The target is a bacterial SCP2 domain-containing protein.

Target sequence: MREGNMTKATFKSKKEFKEVMDKLFTIMSTDPKVGPKLAVARVPQRWEFTDMGLVLNATFADEKAARKGHFLKWVWGDEECDWESEVEMKMKSDVANKYFQGKENVPVAVATGRIKTRGNFAKALKLIPITKPIYEKYRRMLEEEGYEHLLL

Starting binder sequence: EEETNDADEVPGDPDEPATREDVEIYLSFIKQLIELARNSGDKARGYRYIYLFVKKVLFNQRTARQPLIDRLEELGPGDPAIRHAIDAFRTA

The predicted pose of the binder on its target:
Amino acid sequence: MREGNMTKATFKSKKEFKEVMDKLFTIMSTDPKVGPKLAVARVPQRWEFTDMGLVLNATFADEKAARKGHFLKWVWGDEECDWESEVEMKMKSDVANKYFQGKENVPVAVATGRIKTRGNFAKALKLIPITKPIYEKYRRMLEEEGYEHLLL
Amino acid sequence: EEETNDADEVPGDPDEPATREDVEIYLSFIKQLIELARNSGDKARGYRYIYLFVKKVLFNQRTARQPLIDRLEELGPGDPAIRHAIDAFRTA
């Protein structure tokens, strides 16, 4: 089976990466279980994707948006961000793809520095497992929306 | 040349007292690494991951240190992977 061989799932471009991350954060923001947990944490997050040279700043949405089921807001880049991050997460794009599909060994990735966390350590580490319910939804989005080359 | 300034690390308090919830979060990750080491055919690599997590990730969480050691002792200090985690805290 081809799935038993090493499969290289890589983003075709910075543009594709931004598209997929926007869709992923939309999934997390609107998920009725994960969205509220991320919002209640009230932890502004800075995601740095080192191989793409991109930064995504995400935080909890205001109460008006949350009442409509949109629990997060996010912007690309630091210059577009009007809040301070409390937690920073740094990784390569392929690590992010693995992580959100549930294919990354998270404790090992953190221990070895494939996922670097900084800032409020307990909150940083707590955010990582909150995304577990998203794995299947992210994989389904990749399959259904023309990103099958990213499936692991 | 003022590119490096170790004295001006992130403002805030990285030594903020650890809550009980903080300790449980840290313990959860350590437990996952212990389980990995127990099931690994390469014990040295498994113990190395525990060491790296304690020394590089939890290094500045000083108030969580003794509570984590206490919790690990409760789990079974005779287990080599648990012993390794305790020893990593104690050599810090």
């Amino acid at each position: 089976m081809r799935e038993g061989n090493m499969t290289k799932a890589t983003f075709k471009s910075k543009k594709e990466f931004k598209e997929v991350m926007d869709k992923l954060f939309t999934i997390m923001s609107t998920d009725p279980k994960v969205g509220p947990k991320l919002a209640v944490a009230r932890v502004p997050q800075r995601w740095e994707f080192t191989d793409m040279g991109l930064v995504l700043n995400a935080t909890f949405a205001d109460e008006k948006a949350a009442r409509k089921g949109h629990f997060l807001k996010w912007v690309w880049g630091d210059e577009e961000c009007d809040w301070e991050s409390e937690v920073e997460m740094k990784m390569k794009s392929d690590v992010a793809n693995k992580y959100f599909q549930g294919k990354e060994n998270v404790p090992v990735a953190v221990a070895t520095g494939r996922i670097k966390t900084r800032g409020n350590f307990a909150k940083a580490l707590k955010l990582i497992p909150i995304t577990k319910p998203i794995y299947e939804k992210y994989r389904r989005m990749l399959e259904e929306e023309g990103y099958e080359h990213l499936l692991l | 040349e003022e590119e490096t300034n170790d004295a001006d690390e992130v403002p805030g308090d990285p030594d903020e007292p650890a809550t009980r919830e903080d300790v449980e979060i840290y313990l959860s990750f350590i437990k996952q690494l212990i389980e990995l080491a127990r099931n690994s055919g390469d014990k040295a690599r498994g113990y190395r991951y525990i060491y790296l997590f304690v020394k590089k990730v939890l290094f500045n969480q000083r108030t969580a240190r003794q509570p984590l050691i206490d919790r690990l002792e409760e789990l079974g200090p005779g287990d080599p992977a648990i012993r390794h985690a305790i020893d990593a805290f104690r050599t810090a």

All structures and binding outcomes here are computed predictions, not measurements.

How does the Y49F variant compare with the starting binder, our first working design? In helix 2, binder Tyr49 rests on target Val108 and Thr112.

Prediction: It binds more weakly. Phe49 trades target Val108 for Ala111, and binder helix 1 loses some contact. The missing hydroxyl may have helped orient the ring.

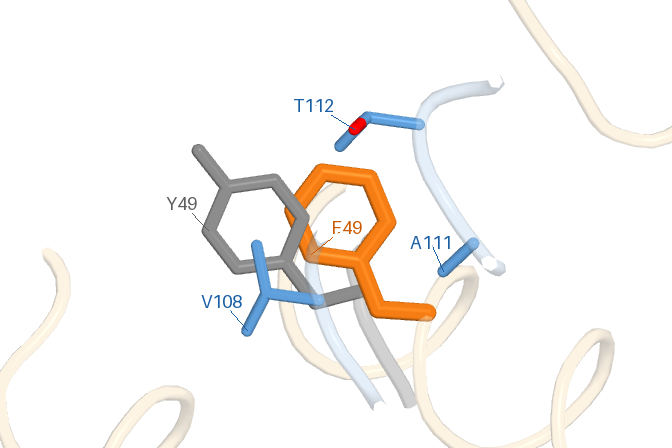
Y49F beside target Val108, Ala111 and Thr112, with the old side chain gray, the new one orange and target residues blue. In every panel, a dashed line is a polar contact in that particular model; only those that persist from model to model count as bonds in the text.

Does V57W improve, impair or maintain binding? Binder Val57, in helix 2, touches target Val110.

Prediction: It likely impairs binding. Trp57 hydrogen-bonds to the backbone of target Val110 and reaches Lys116, Thr117 and Phe121. Despite the added contacts, its bulk may fit poorly here.

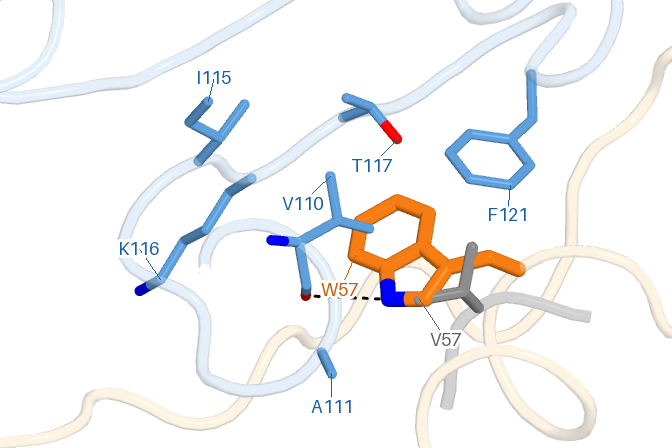
V57W with target Val110, Lys116, Thr117 and Phe121.

If we introduce F53H, where binder helix 2 meets target Val110 and Ala111, should we expect improvement?

Prediction: No, expect a decline. His53 keeps only target Ala111, and the binder shifts. A smaller, more polar ring probably suits this hydrophobic patch less well.

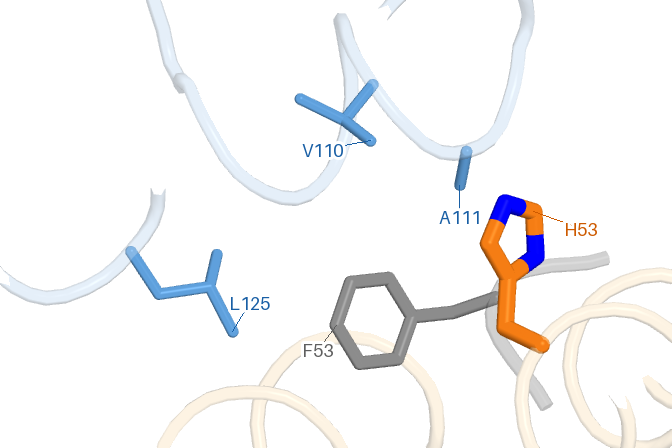
F53H near target Val110, Ala111 and Leu125.

How does the D70R/D79E variant bind? Neither binder Asp70, in helix 3, nor Asp79, in a loop, touches the target steadily.

Prediction: It binds more weakly than the working design. The new residues also lack steady contact, and binder Leu52 leaves target Ala111. The contacts do not explain why.

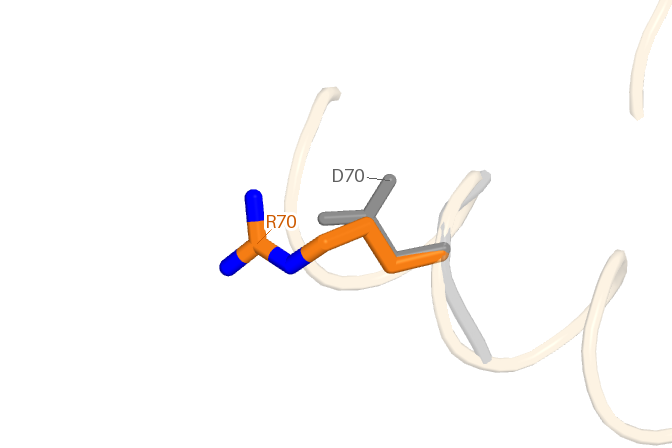
D70R, with the old binder laid onto the new pose and no target residue nearby.

Does I25Q/L52W help, hurt or change nothing? Binder Ile25, in helix 1, lies against target Leu125 and Lys126, while binder Leu52, in helix 2, meets target Ala111.

Prediction: It likely hurts binding greatly. The binder repositions, with Gln25 on target Pro129 and Trp52 on target Val110 and Ala111. Lost hydrophobic packing, added bulk or both could be responsible.

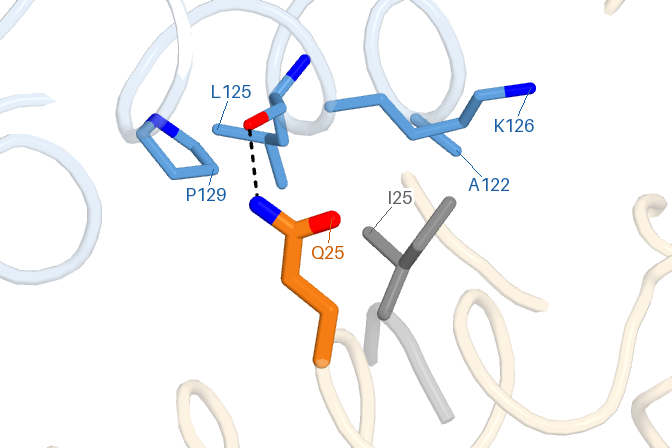
I25Q among target Ala122, Leu125, Lys126 and Pro129.

Should we expect improvement from I25M/Y26R? In helix 1, binder Ile25 touches target Leu125 and Lys126, and binder Tyr26 covers target Ala122 and Leu125.

Prediction: No, expect weaker binding. Met25 meets target Ala122 and Leu125, but Arg26 finds no steady partner. A charge may suit this nonpolar surface poorly, though neither substitution is tested alone.

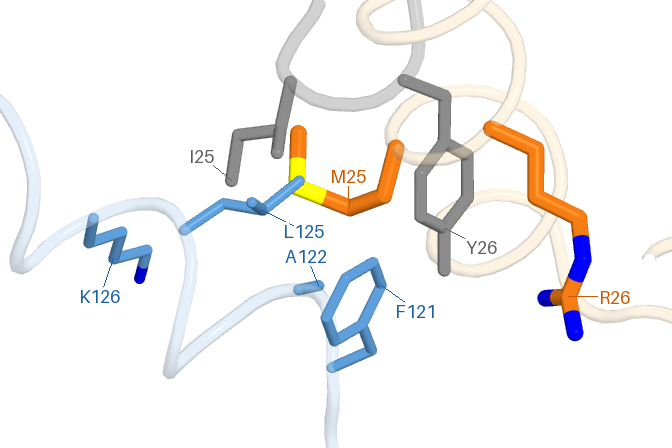
I25M/Y26R beside target Phe121, Ala122, Leu125 and Lys126.

How does the L33K variant compare? Binder Leu33, in helix 1, sits against target Pro107 and Val108.

Prediction: It binds far more weakly. The variant cannot be placed reliably on the target, so its contacts are unknown. Burying lysine's charge against nonpolar side chains would probably be costly.

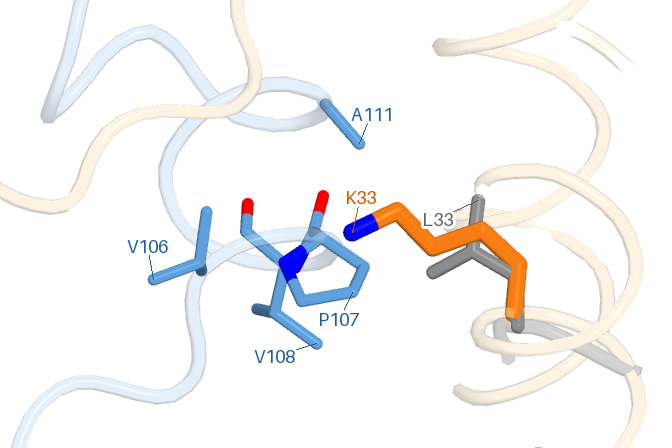
L33K laid onto the earlier design's pose, near target Val106, Pro107, Val108 and Ala111.

Does P77G improve, impair or maintain binding? Binder Pro77 lies in a loop without lasting target contact.

Prediction: It likely improves binding, and this variant becomes the working design. Gly77 also stays off the target, but binder Glu2 and Leu52 reach target Thr112, and binder Glu9 forms a salt bridge with target Lys90. Any benefit seems indirect, perhaps through a more flexible loop.

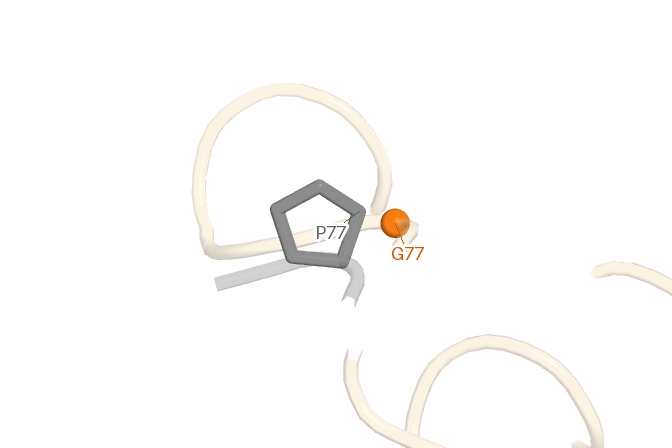
P77G, with no target residue close enough to draw.

If we introduce V57W into this new working design, should it improve? Binder Val57 now touches target Val110 and Phe121.

Prediction: No, expect a steep decline. Trp57 adds target Thr117, but the pose moves. Binder Glu9 and Glu21 lose their salt bridges, although Asp22 gains one. Again, the large ring may be hard to accommodate.

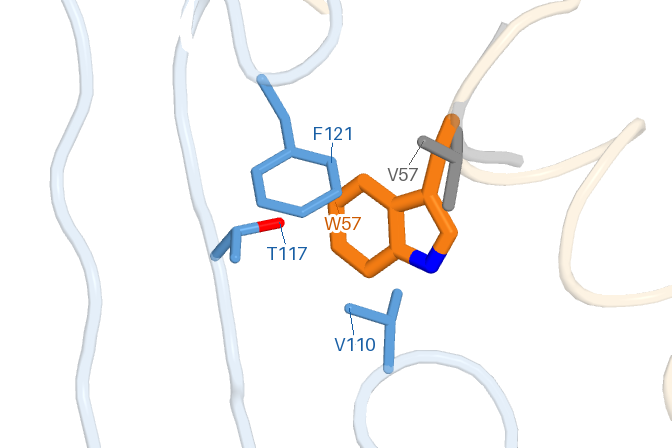
V57W near target Val110, Thr117 and Phe121, with the old binder laid onto the new pose.

How does the L52R variant bind? Binder Leu52 currently contacts target Ala111 and Thr112.

Prediction: It binds more tightly and becomes the working design. Arg52 touches only target Ala111. Elsewhere, binder Val10 gains a backbone hydrogen bond with target Gly119, and binder Asp22 a salt bridge with target Lys126, while some other contacts go. Position 52 may prefer a polar residue, since the arginine forms no salt bridge to the target itself.

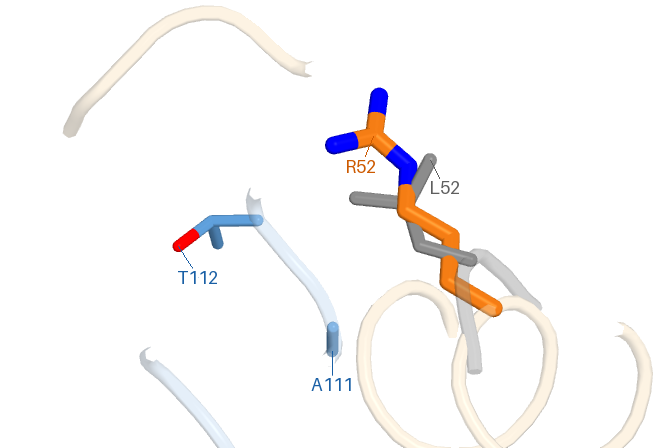
L52R beside target Ala111 and Thr112.

Does F29I strengthen, weaken or preserve binding? Binder Phe29, in helix 1, spans target Val106, Pro107, Leu125 and Ile128.

Prediction: It likely weakens binding. Ile29 retains only target Pro107 and Leu125. Although hydrophobic, it seems too small to cover the surface that the ring does.

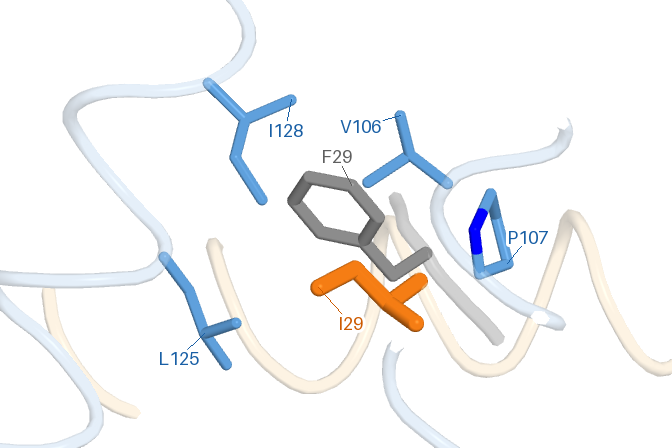
F29I among target Val106, Pro107, Leu125 and Ile128.

Would V10E improve the binder? Its loop residue Val10 leans on target Arg118 and shares a backbone hydrogen bond with target Gly119.

Prediction: No, expect no meaningful change, so Val10 stays. Glu10 keeps the contact with target Arg118 but loses the hydrogen bond. Attraction between the opposite charges might offset that loss.

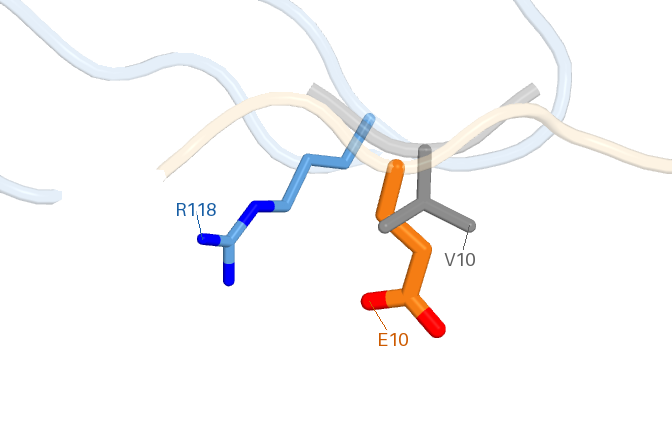
V10E next to target Arg118.

How does the R52S variant compare, given that binder Arg52 touches target Ala111?

Prediction: It binds about as well as the working design, which keeps Arg52. Ser52 makes the same contact, suggesting that neither arginine's length nor its charge is essential.

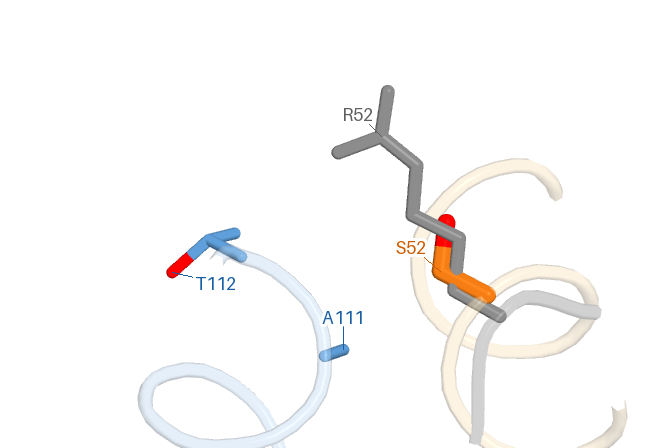
R52S beside target Ala111 and Thr112.

Does E9D/F29I improve, impair or maintain binding? Binder Glu9, in a loop, rests on target Lys116, and binder Phe29 still covers target Val106, Pro107, Leu125 and Ile128.

Prediction: It likely impairs binding severely. Asp9 only grazes target Lys116, Ile29 again loses target Val106 and Ile128, and binder Val10 loses its backbone bond. Since F29I alone costs less, the shorter acid probably adds to the damage.

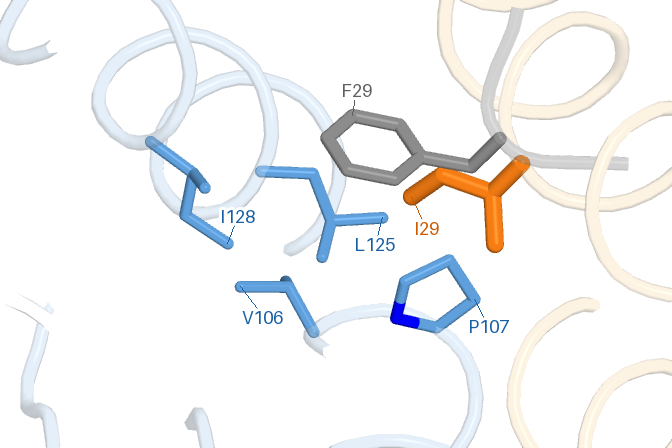
F29I in the double variant, with target Val106, Pro107, Leu125 and Ile128.

If we introduce V57K, should we expect improvement? In the working design, binder Val57 just brushes target Phe121.

Prediction: No, expect a large decline. Lys57 contacts target Val110 and Phe121 and hydrogen-bonds to Thr117, but binder Asp8 and Val10 lose hydrogen bonds to target Arg118 and Gly119. A longer side chain here may displace the binder's N-terminal loop.

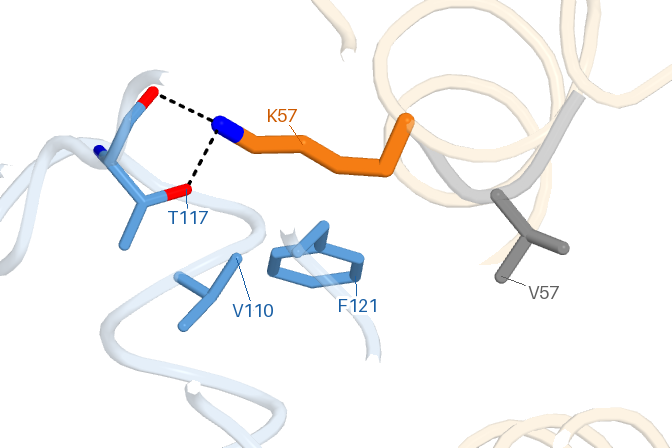
V57K with target Val110, Thr117 and Phe121.

How does the G12A/L36Q variant bind? Binder Gly12, in the N-terminal loop, shares a backbone hydrogen bond with target Gly119, while binder Leu36, in helix 1, lightly touches target Asn105 and Val108.

Prediction: It binds more tightly, and both substitutions join the working design. Ala12 keeps the bond and also nestles against target Gly119, while Gln36 hydrogen-bonds to target Asn105. The added methyl, the pairing of amides or both could explain the gain.

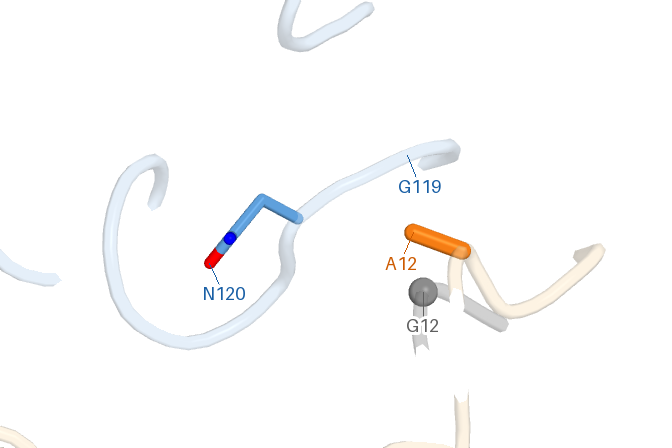
G12A beside target Gly119 and Asn120.

Does K56W help, hurt or maintain binding? Binder Lys56, in helix 2, lies along target Val110, Ala111 and Phe121.

Prediction: It likely hurts binding greatly. Trp56 exchanges target Ala111 for Thr117, and the binder shifts, losing its backbone bonds to target Gly119 and its salt bridge to target Lys90. The rigid ring probably disturbs how the binder sits.

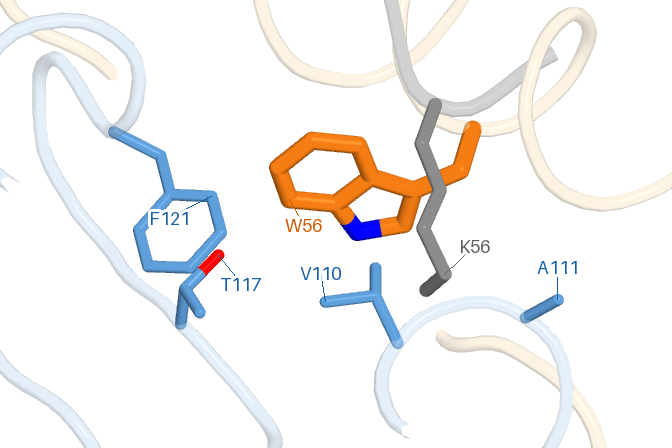
K56W near target Val110, Ala111, Thr117 and Phe121.

The best design overall carries G12A/L36Q/L52R/P77G. It is predicted to bind far better than the starting binder, with a confidently modelled interface.

Final sequence: EEETNDADEVPADPDEPATREDVEIYLSFIKQLIEQARNSGDKARGYRYIYRFVKKVLFNQRTARQPLIDRLEELGGGDPAIRHAIDAFRTA

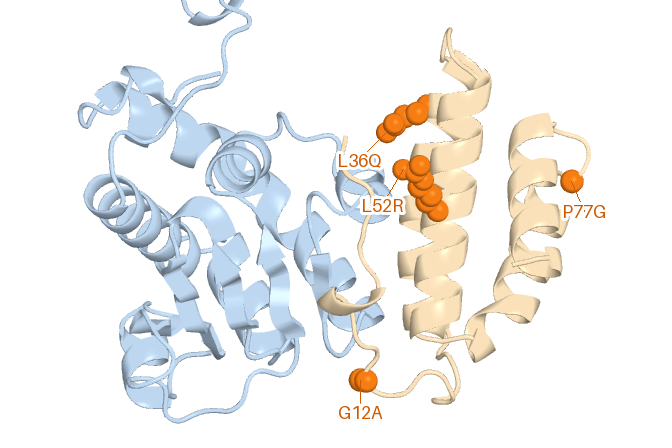
The final complex, with the target pale blue, the binder pale orange and side chains that differ from the start as orange spheres.

The predictions favor a hydrophobic center on the binder. Ile25, Tyr26 and a broad ring at Phe29 gather around target Leu125, while binder Leu33, Tyr49 and Phe53 cover the target stretch from Pro107 to Thr112. Around that center they favor polar partners: binder Gln36 with target Asn105, binder Asp22 with target Lys126, binder Asp8 with target Lys90 and Lys116, and the backbone of binder Val10 and Ala12 with target Gly119. Binder position 52 accepts arginine or serine, and glycine is preferred to proline at 77, away from the interface.

The predictions argue against putting charged or more polar residues into the hydrophobic center, shrinking binder Phe29 or removing the hydroxyl of Tyr49. They also favor keeping binder Lys56 and the compact Val57, since the bulkier replacements tried there fare worse even when they add contacts.